Student: The target is a putative gamma-glutamylcyclotransferase from Chloroflexota, possibly just one domain, and the binder is an antibody Fv.

Target: MFNILFTYGTLQYPDVQQAVFGRVTQMTPDILDGFIKEQIVLGDNSYPIIRQNPKTFVIGKRMQVTPEELVLIDRYETSAYRRIRVTLRSGLSAWVYCE

Starting design: VH: QVQLVQSGAEVKKPGSSVKVSCKASGGTFSSLAFSWVRQAPGQGLEWMGGIKAALGRANYAQKFQGRVTITADESTSTAYMELSSLRSEDTAVYYCARWDKGRRALEFWGQGTLVTVSS VL: DIQMTQSPSSLSASVGDRVTITCRASQSVFKFRNWYQQKPGKAPKLLIYAASSLQSGVPSRFSGSGSGTDFTLTISSLQPEDFATYYCQQGFIQPYTFGQGTKVEIK

Predicted structure:
Amino acid sequence: MFNILFTYGTLQYPDVQQAVFGRVTQMTPDILDGFIKEQIVLGDNSYPIIRQNPKTFVIGKRMQVTPEELVLIDRYETSAYRRIRVTLRSGLSAWVYCE
Amino acid sequence: QVQLVQSGAEVKKPGSSVKVSCKASGGTFSSLAFSWVRQAPGQGLEWMGGIKAALGRANYAQKFQGRVTITADESTSTAYMELSSLRSEDTAVYYCARWDKGRRALEFWGQGTLVTVSS
Amino acid sequence: DIQMTQSPSSLSASVGDRVTITCRASQSVFKFRNWYQQKPGKAPKLLIYAASSLQSGVPSRFSGSGSGTDFTLTISSLQPEDFATYYCQQGFIQPYTFGQGTKVEIK
């Protein structure tokens, strides 16, 4: 069974997808309204993360993933506190990693 | 600078449990993530699991799933690791270490806690 | 889980020698390649993170290089205080596995 994951960071890269969940998948541009994307600077690196903000939106991409693949992705997404269900601007229900 | 101070050495019998504490001071508490790493005598380092302090959610290496419980108490800035059903093979030094999300590395380490499991 | 294989398991070298320790990961860990130093009776100390970045306070004689699957720690001129065991670790995906360690002995 497939779920939709909305991503806005490095998980968009094919080589990261291959390393994390063992395949490269097609991605489609989409928008998440009501969130803001921020850069968290930790040490020498920065990571994108999103939090709710009703006045703005996040540009990213959506992809199809299985529940088993979501477990693997959870092990990679260490900057996010949680994964939640959202409705994308396209009208699709998706998972997203957020603060 | 984050400093990590662990509870003292313990001697335990097989079949019992041990709970090791790791008190953090310094740094920004809300960003703290802790890992527990053990080292048996003469052996290498073994990552056991970790926790994000703000969420209280722990993840474990599969080898320890079901025997280890990692928790955090934000009010006291203390992380805990409890290992149950102890065996002689669990004799090791247990380290807590602060996971730095930016470095993706264990930046600061506690002094270690020796747990000896003997009959 | 990502397997981390270090070599050699031990080595002896003289002060001033160039020392190279290698680590192989069972899959690419990208730049998330870390090195730790551990002296007897002490906790490990982070030396290198993100493949080649030196942790604050680490001497410049330590360097990291290589690829996401085959990478090295180099000590350009070995000093007496470098007697220790060295561990690689991947910080890419949990569990954050370590190599088995390399003991460096001064002749």

How does it sit?

Tutor: Every structure and binding outcome here is computed, not measured. Numbering is sequential along each chain; H: and L: mark the binder's heavy and light chains, and unprefixed residues are the target's.

The light chain covers a helical patch, with L:Phe30 against Asp15, Val16 and Ala19, L:Phe92 against Ala19, Val20 and Tyr76, and L:Ile93 against Arg75 and Tyr76. In CDR-H3, H:Lys101 rests on Leu42 and H:Arg104 hydrogen-bonds to Tyr76's backbone. From CDR-H2, H:Lys52 bonds to Ala80's backbone and H:Leu55 meets Tyr81. This is our initial working design.

Student: Is L:Gln94Glu predicted to improve on it?

Tutor: No, they are roughly equal. The CDR-L3 glutamine only grazes Arg75, whereas glutamate makes a backbone-to-backbone hydrogen bond with it and touches Thr78. These contacts bring no clear gain, so glutamine stays.

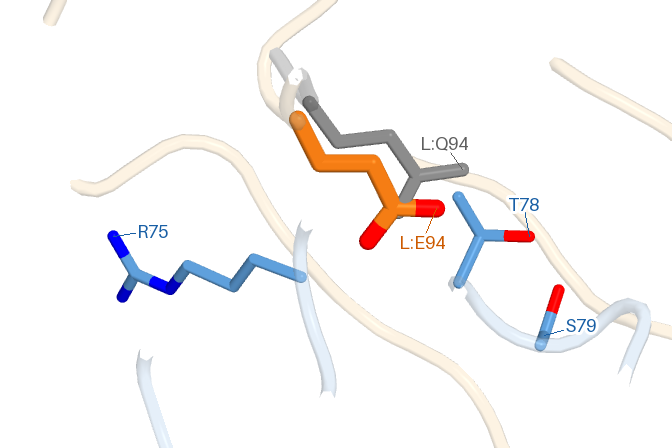
L:Gln94Glu near Arg75, Thr78 and Ser79, with the old side chain gray, the new one orange and target residues blue. In every panel, a dashed line is a polar contact in that particular model; the text follows the consensus of the predictions, so the two can differ.

Student: Would H:Leu55Phe hurt binding?

Tutor: No, it should help. The contact moves from Tyr81 to Arg82, and elsewhere L:Ser53 gains a hydrogen bond to Asp44. A flat aromatic ring may suit arginine's long chain and planar tip better than leucine does. This becomes the working design.

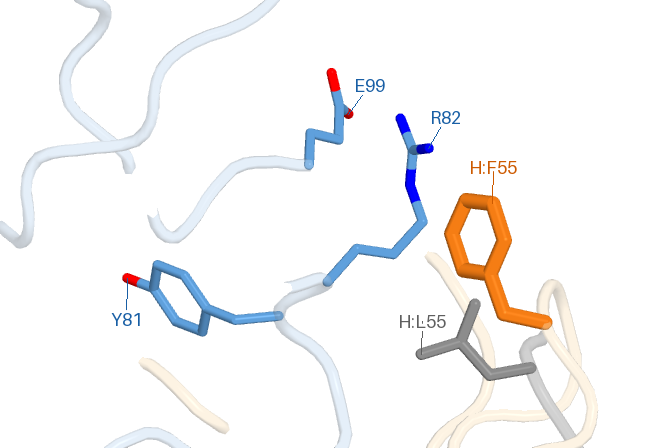
H:Leu55Phe with Tyr81, Arg82 and Glu99.

Student: Should H:Lys52Val with H:Arg103Met be avoided?

Tutor: Yes, predicted binding drops sharply, and the complex cannot be placed reliably. Valine's side chain cannot make lysine's hydrogen bond to Ala80, while methionine removes a CDR-H3 charge lying close to Leu42. Either could matter, and neither is kept.

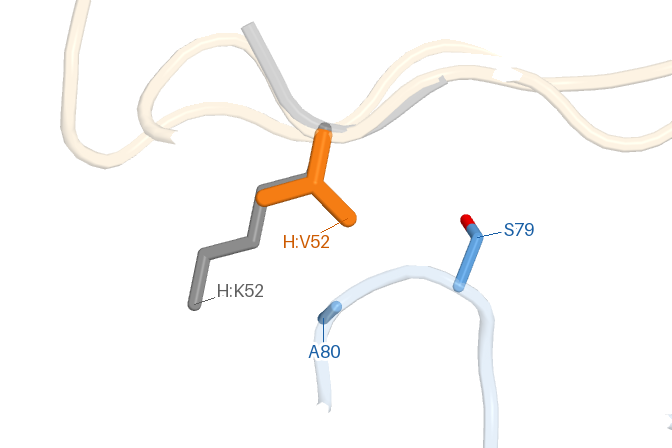
H:Lys52Val, laid onto the earlier pose, beside Ser79 and Ala80.

Student: Is H:Phe55Glu with H:Arg104Phe and L:Ser53Arg better, worse or a tie?

Tutor: Far worse in the prediction, with no trustworthy binding position. The set removes the ring against Arg82, the arginine bonded to Tyr76 and the serine bonded to Asp44. Glutamate near Arg82 and arginine near Asp44 sound complementary, but matching charges on paper is evidently not enough here.

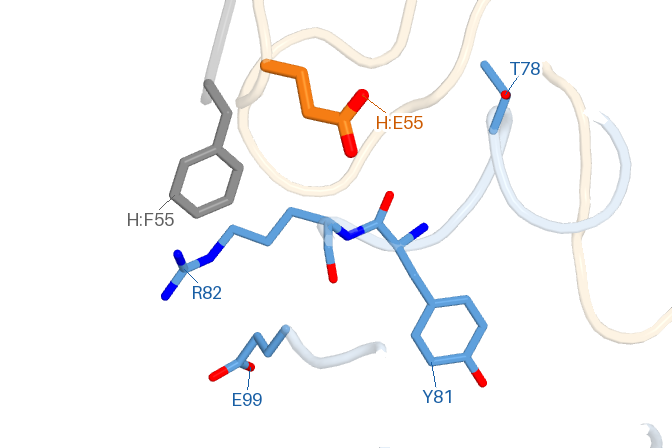
H:Phe55Glu with Thr78, Tyr81, Arg82 and Glu99.

Student: With L:Phe30Pro and L:Ile93Ala, would the binder hold more firmly?

Tutor: No, it is expected to hold far less firmly, and its placement becomes uncertain. L:Phe30 covers Asp15, Val16 and Ala19, while L:Ile93 now meets Val20, Arg75 and Tyr76. Shrinking both probably uncovers the helical patch, and proline may also distort CDR-L1.

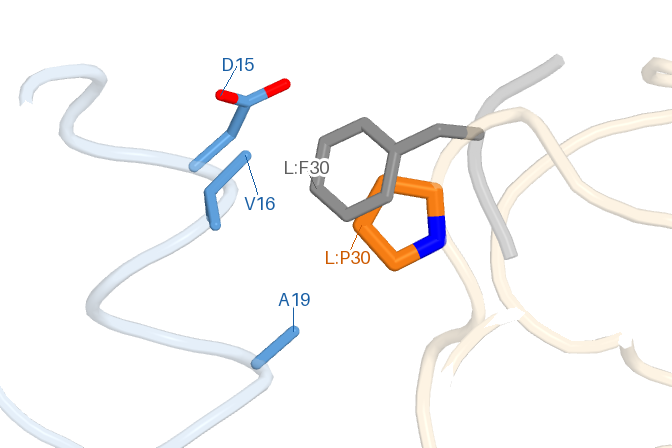
L:Phe30Pro opposite Asp15, Val16 and Ala19.

Student: Does combining H:Phe55Gln, H:Gly102Val and H:Arg104Leu improve on the working design?

Tutor: No, it is a large predicted step backward, without a dependable pose. The ring against Arg82 and the side chain bonded to Tyr76 both go. Valine might also strain the loop where glycine skims Leu42, Asn45 and Tyr47, but these effects cannot be separated.

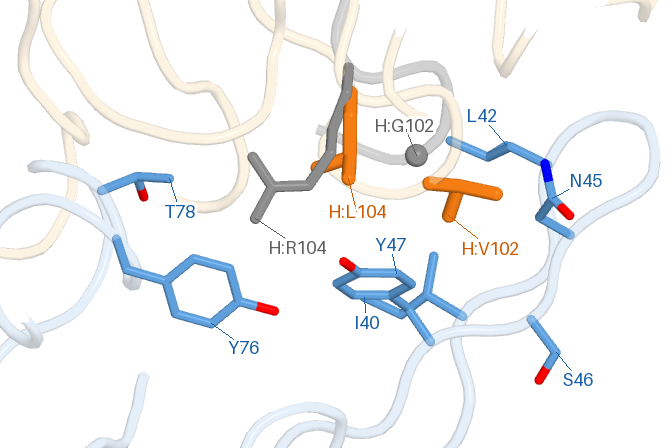
H:Gly102Val and H:Arg104Leu among Leu42, Asn45, Tyr47 and Tyr76.

Student: Would H:Lys52Arg, H:Ala54Ser and L:Phe32His together hurt binding?

Tutor: No, they are predicted to help. Arginine trades lysine's hydrogen bond for a broader fit against Ser79 and Ala80. H:Ala33 also reaches Ser79 and H:Lys101 reaches Ala80, though L:Gln27 loses its bond to Ala19. H:54 and L:32 have no lasting target contact before or after, so arginine is a plausible but unproven cause. All three join the working design.

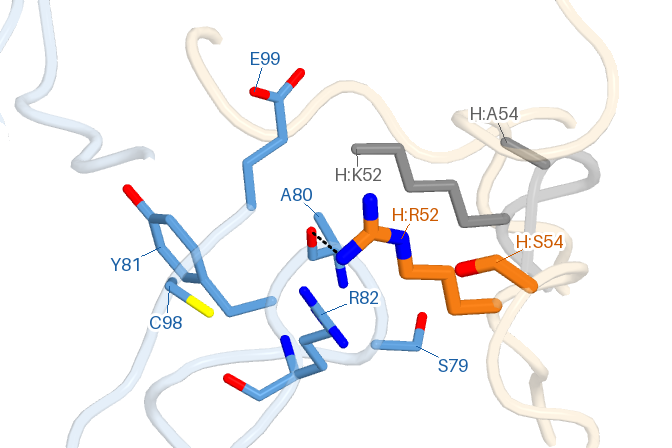
H:Lys52Arg and H:Ala54Ser near Ser79, Ala80, Tyr81 and Arg82.

Student: Should L:Phe92Leu be avoided?

Tutor: Yes, modelled binding drops. Leucine still meets Ala19, Val20 and Tyr76, but the binder shifts, and H:Arg52 and H:Lys101 leave Ala80 as other contacts form. The larger ring may set the binder's position better in this design, so phenylalanine stays.

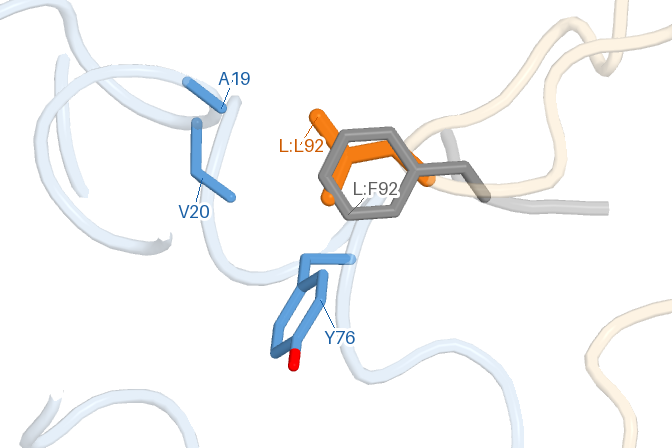
L:Phe92Leu against Ala19, Val20 and Tyr76.

Student: Better, worse or a tie for H:Asp100Met with H:Gly102Tyr and H:Arg104Ser?

Tutor: Predicted worse. Tyrosine does find room against hydrophobic Ile40, Leu42 and Ile49, so H:102 need not be glycine for a pose to form. But methionine loses aspartate's light touch on Leu42, and serine gives up both the hydrogen bond and the packing with Tyr76. The losses may outweigh the new surface, and the set is dropped.

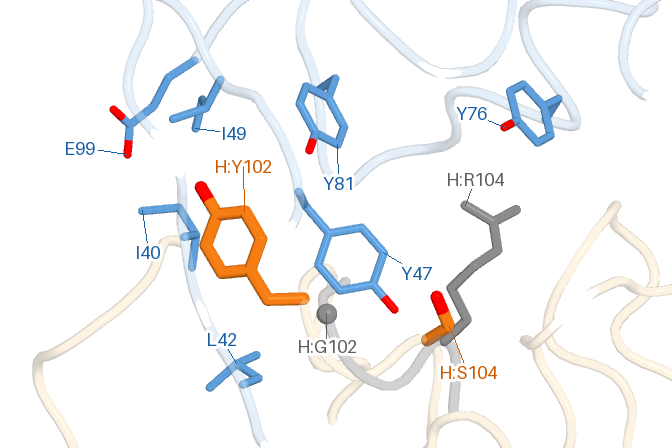
H:Gly102Tyr and H:Arg104Ser with Ile40, Leu42, Ile49 and Tyr76.

Student: Would H:Arg52Leu with L:Phe92Asp give a firmer hold?

Tutor: No, a much weaker one is expected, and no convincing complex emerges. Leucine lacks the reach and polar tip of the arginine beside Ser79 and Ala80. Aspartate puts a charge where a ring covered Ala19, Val20 and Tyr76, and burying it there would probably be costly.

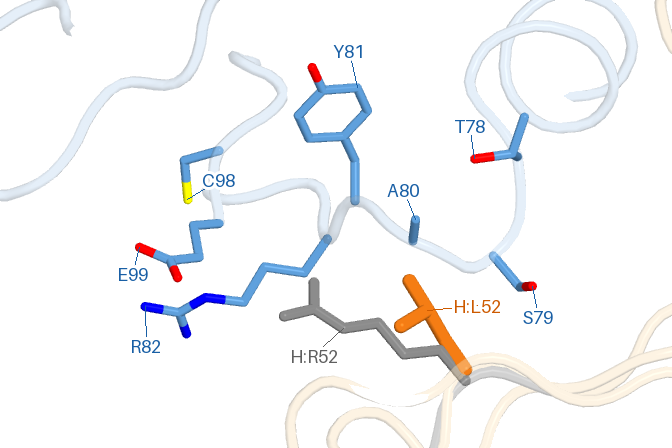
H:Arg52Leu, laid onto the earlier pose, near Ser79, Ala80 and Tyr81.

Student: Are L:Ser53Met, L:Ile93Pro and L:Tyr96Val together an improvement?

Tutor: No, they are a major predicted setback, leaving the pose unresolved. Methionine cannot reproduce serine's bond to Asp44. Proline replaces the isoleucine against Val20, and valine replaces a ring at the edge of Arg75 and Thr78, so CDR-L3 may lose its shape as well.

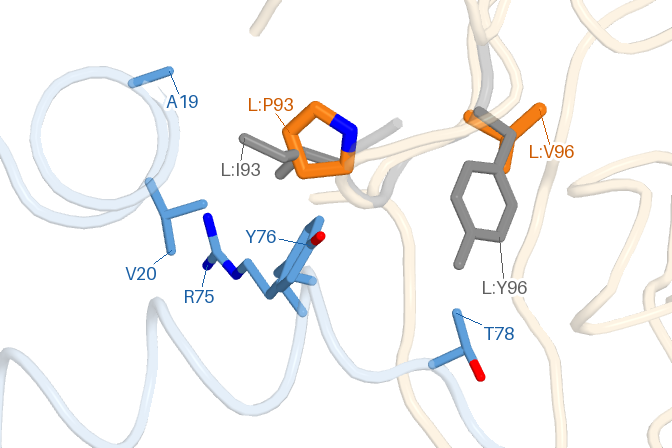
L:Ile93Pro and L:Tyr96Val, laid onto the earlier pose, near Val20, Arg75 and Thr78.

Student: Would L:Gln94Arg hurt?

Tutor: Yes, it is predicted to hurt. Glutamine by now lies against Arg75 with a backbone hydrogen bond. Arginine keeps that and adds bonds to Arg75 and Asp74's backbone, while H:Ala33 leaves Ser79 and H:Lys101 leaves Tyr81. A positive charge beside Arg75 may be unfavorable despite the added bonds, so the working design stands.

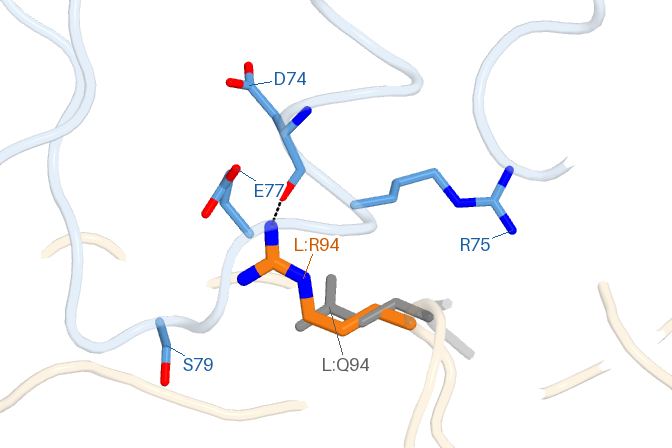
L:Gln94Arg beside Asp74, Arg75, Glu77 and Ser79.

Student: Should H:Arg104Glu with L:Tyr49Phe and L:Phe92Leu be avoided?

Tutor: Yes, predicted binding falls steeply, with no reliable placement. Glutamate cannot donate arginine's hydrogen bond to Tyr76's backbone, and the framework residue L:49 loses its hydroxyl near Gly43 and Asn45. L:Phe92Leu alone still gave a pose, so the other mutations probably contribute.

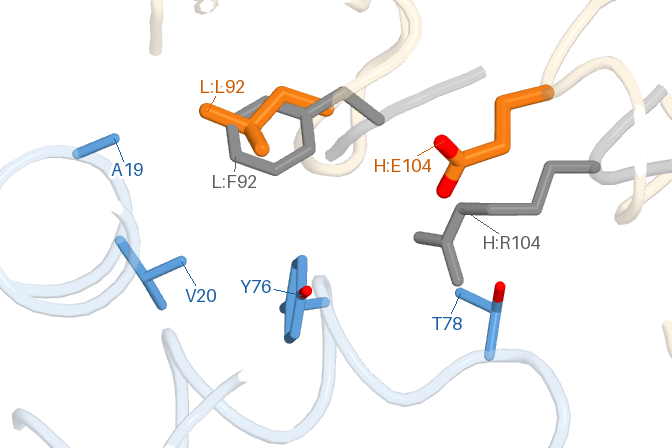
L:Phe92Leu and H:Arg104Glu around Ala19, Val20, Tyr76 and Thr78.

Student: Is H:Lys101Pro with L:Ile93Met and L:Gln94Glu better, worse or a tie?

Tutor: Better, by prediction. Proline keeps lysine's contacts with Tyr47 and Ala80, exchanges Tyr81 for Leu42, and may stiffen CDR-H3. Isoleucine was touching only Val20, whereas the longer, flexible methionine also reaches Leu72, Arg75 and Tyr76. Glutamate keeps glutamine's contacts and was neutral alone earlier, which points toward the other two without settling it. All three enter the working design.

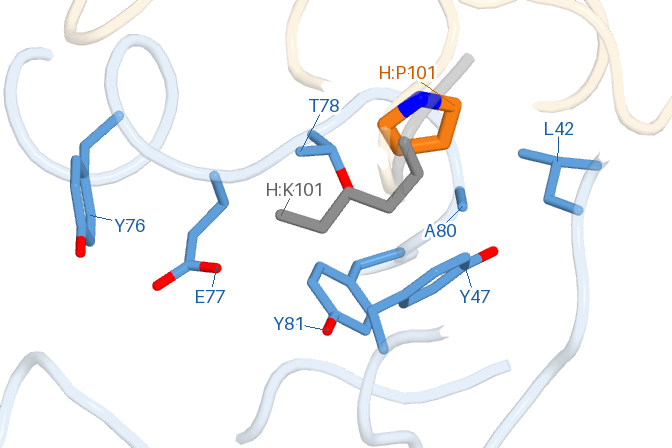
H:Lys101Pro among Leu42, Tyr47, Ala80 and Tyr81.

Student: Would H:Ala33Val with L:Tyr96Phe hold more firmly?

Tutor: Yes, more firmly in the model. In CDR-H1, alanine only brushes Ser79, but valine sits against Ala80. Tyrosine skims Arg75, while phenylalanine settles on Thr78. The binder shifts, letting L:Glu94 hydrogen-bond to Ser79 and H:Asn59 touch it, although L:Met93 leaves Tyr76. The pair seems to fit this target loop more snugly, and both are carried forward.

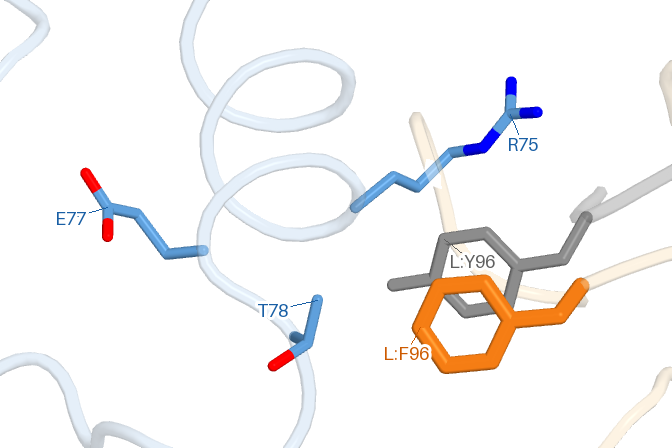
L:Tyr96Phe near Arg75, Glu77 and Thr78.

Student: Is H:Asp100Asn with L:Phe92Leu an improvement?

Tutor: No, the prediction is roughly equal. Similarly shaped asparagine keeps aspartate's contact with Leu42, suggesting the charge is dispensable. Leucine holds Ala19 and Tyr76 but loses Val20. It was worse alone earlier, and the contacts do not show whether the new background or asparagine offsets that. The working design is unchanged.

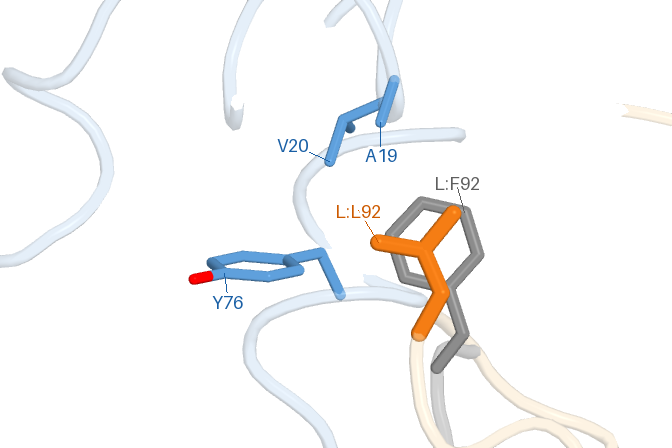
L:Phe92Leu facing Ala19, Val20 and Tyr76.

Student: Would H:Arg103Ser with L:Pro95Leu hurt?

Tutor: Yes, it is predicted to hurt badly, and the pose becomes unreliable. H:Arg103 now forms a salt bridge with Asp44 and lies against Asn45, which short, neutral serine cannot replicate. L:Pro95 hardly meets Arg75 but probably shapes CDR-L3, so either loss could be responsible.

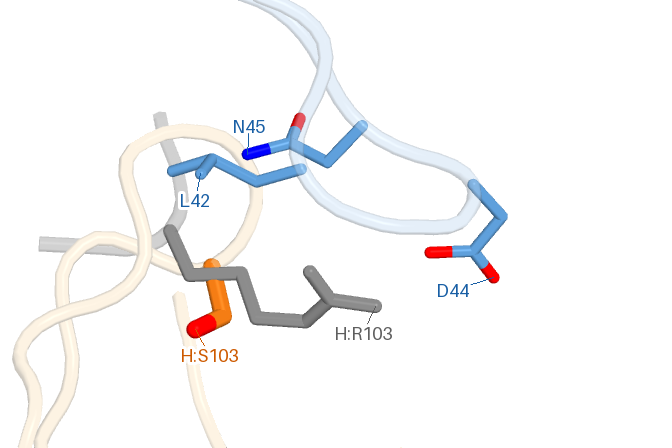
H:Arg103Ser, laid onto the earlier pose, near Leu42, Asp44 and Asn45.

Student: Should H:Val33Ala with H:Asp100Ser be avoided?

Tutor: Yes, modelled binding drops greatly, although a pose remains. Alanine keeps only a faint touch on Ala80, and serine loses Leu42. H:Arg52 gains contact with Ala80 and L:Met93 with Tyr76, without compensating. The smaller side chains may leave gaps, and neither is kept.

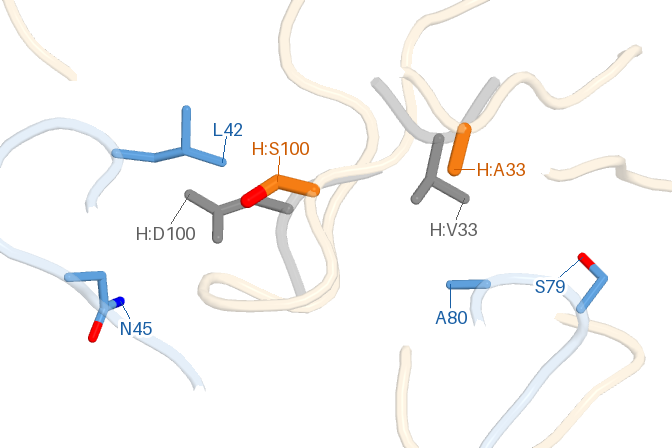
H:Val33Ala and H:Asp100Ser with Leu42, Asn45, Ser79 and Ala80.

Student: Which design is best overall?

Tutor: The one formed when H:Ala33Val and L:Tyr96Phe were added. It also carries H:Lys52Arg, H:Ala54Ser, H:Leu55Phe, H:Lys101Pro, L:Phe32His, L:Ile93Met and L:Gln94Glu. Its modelled interface is confident, and it is predicted to bind far better than the start.

Final design: VH: QVQLVQSGAEVKKPGSSVKVSCKASGGTFSSLVFSWVRQAPGQGLEWMGGIRASFGRANYAQKFQGRVTITADESTSTAYMELSSLRSEDTAVYYCARWDPGRRALEFWGQGTLVTVSS VL: DIQMTQSPSSLSASVGDRVTITCRASQSVFKHRNWYQQKPGKAPKLLIYAASSLQSGVPSRFSGSGSGTDFTLTISSLQPEDFATYYCQQGFMEPFTFGQGTKVEIK

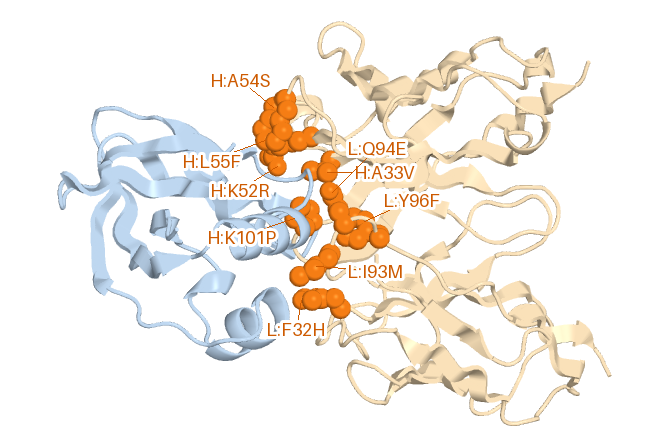
The final complex, with the target pale blue, the binder pale orange and side chains that differ from the start as orange spheres.

Student: What does this target want from a binder?

Tutor: The predictions favor hydrophobic cover on the helices: phenylalanine at L:30 and L:92 around Ala19, and methionine at L:93 reaching Val20 and Leu72. Along Thr78 to Ala80, they favor close packing from H:Val33, H:Pro101 and L:Phe96, with L:Glu94 bonding to Ser79. An aromatic ring at H:55, a gain shown on its own, suits Tyr81, Arg82 and Glu99. Aspartate at H:100, or perhaps asparagine, maintains contact with Leu42.

They also favor arginines with specific partners: H:52 bonding to Tyr47 and Ala80's backbone, H:103 pairing with Asp44, and H:104 bonding to Tyr76's backbone.

They disfavor arginine at L:94 and, depending on context, leucine at L:92. Replacing those three arginines, putting charge at L:92, shrinking H:33 and H:100, or placing proline at L:30 or L:93 also looks risky, though that evidence comes only from combined mutations.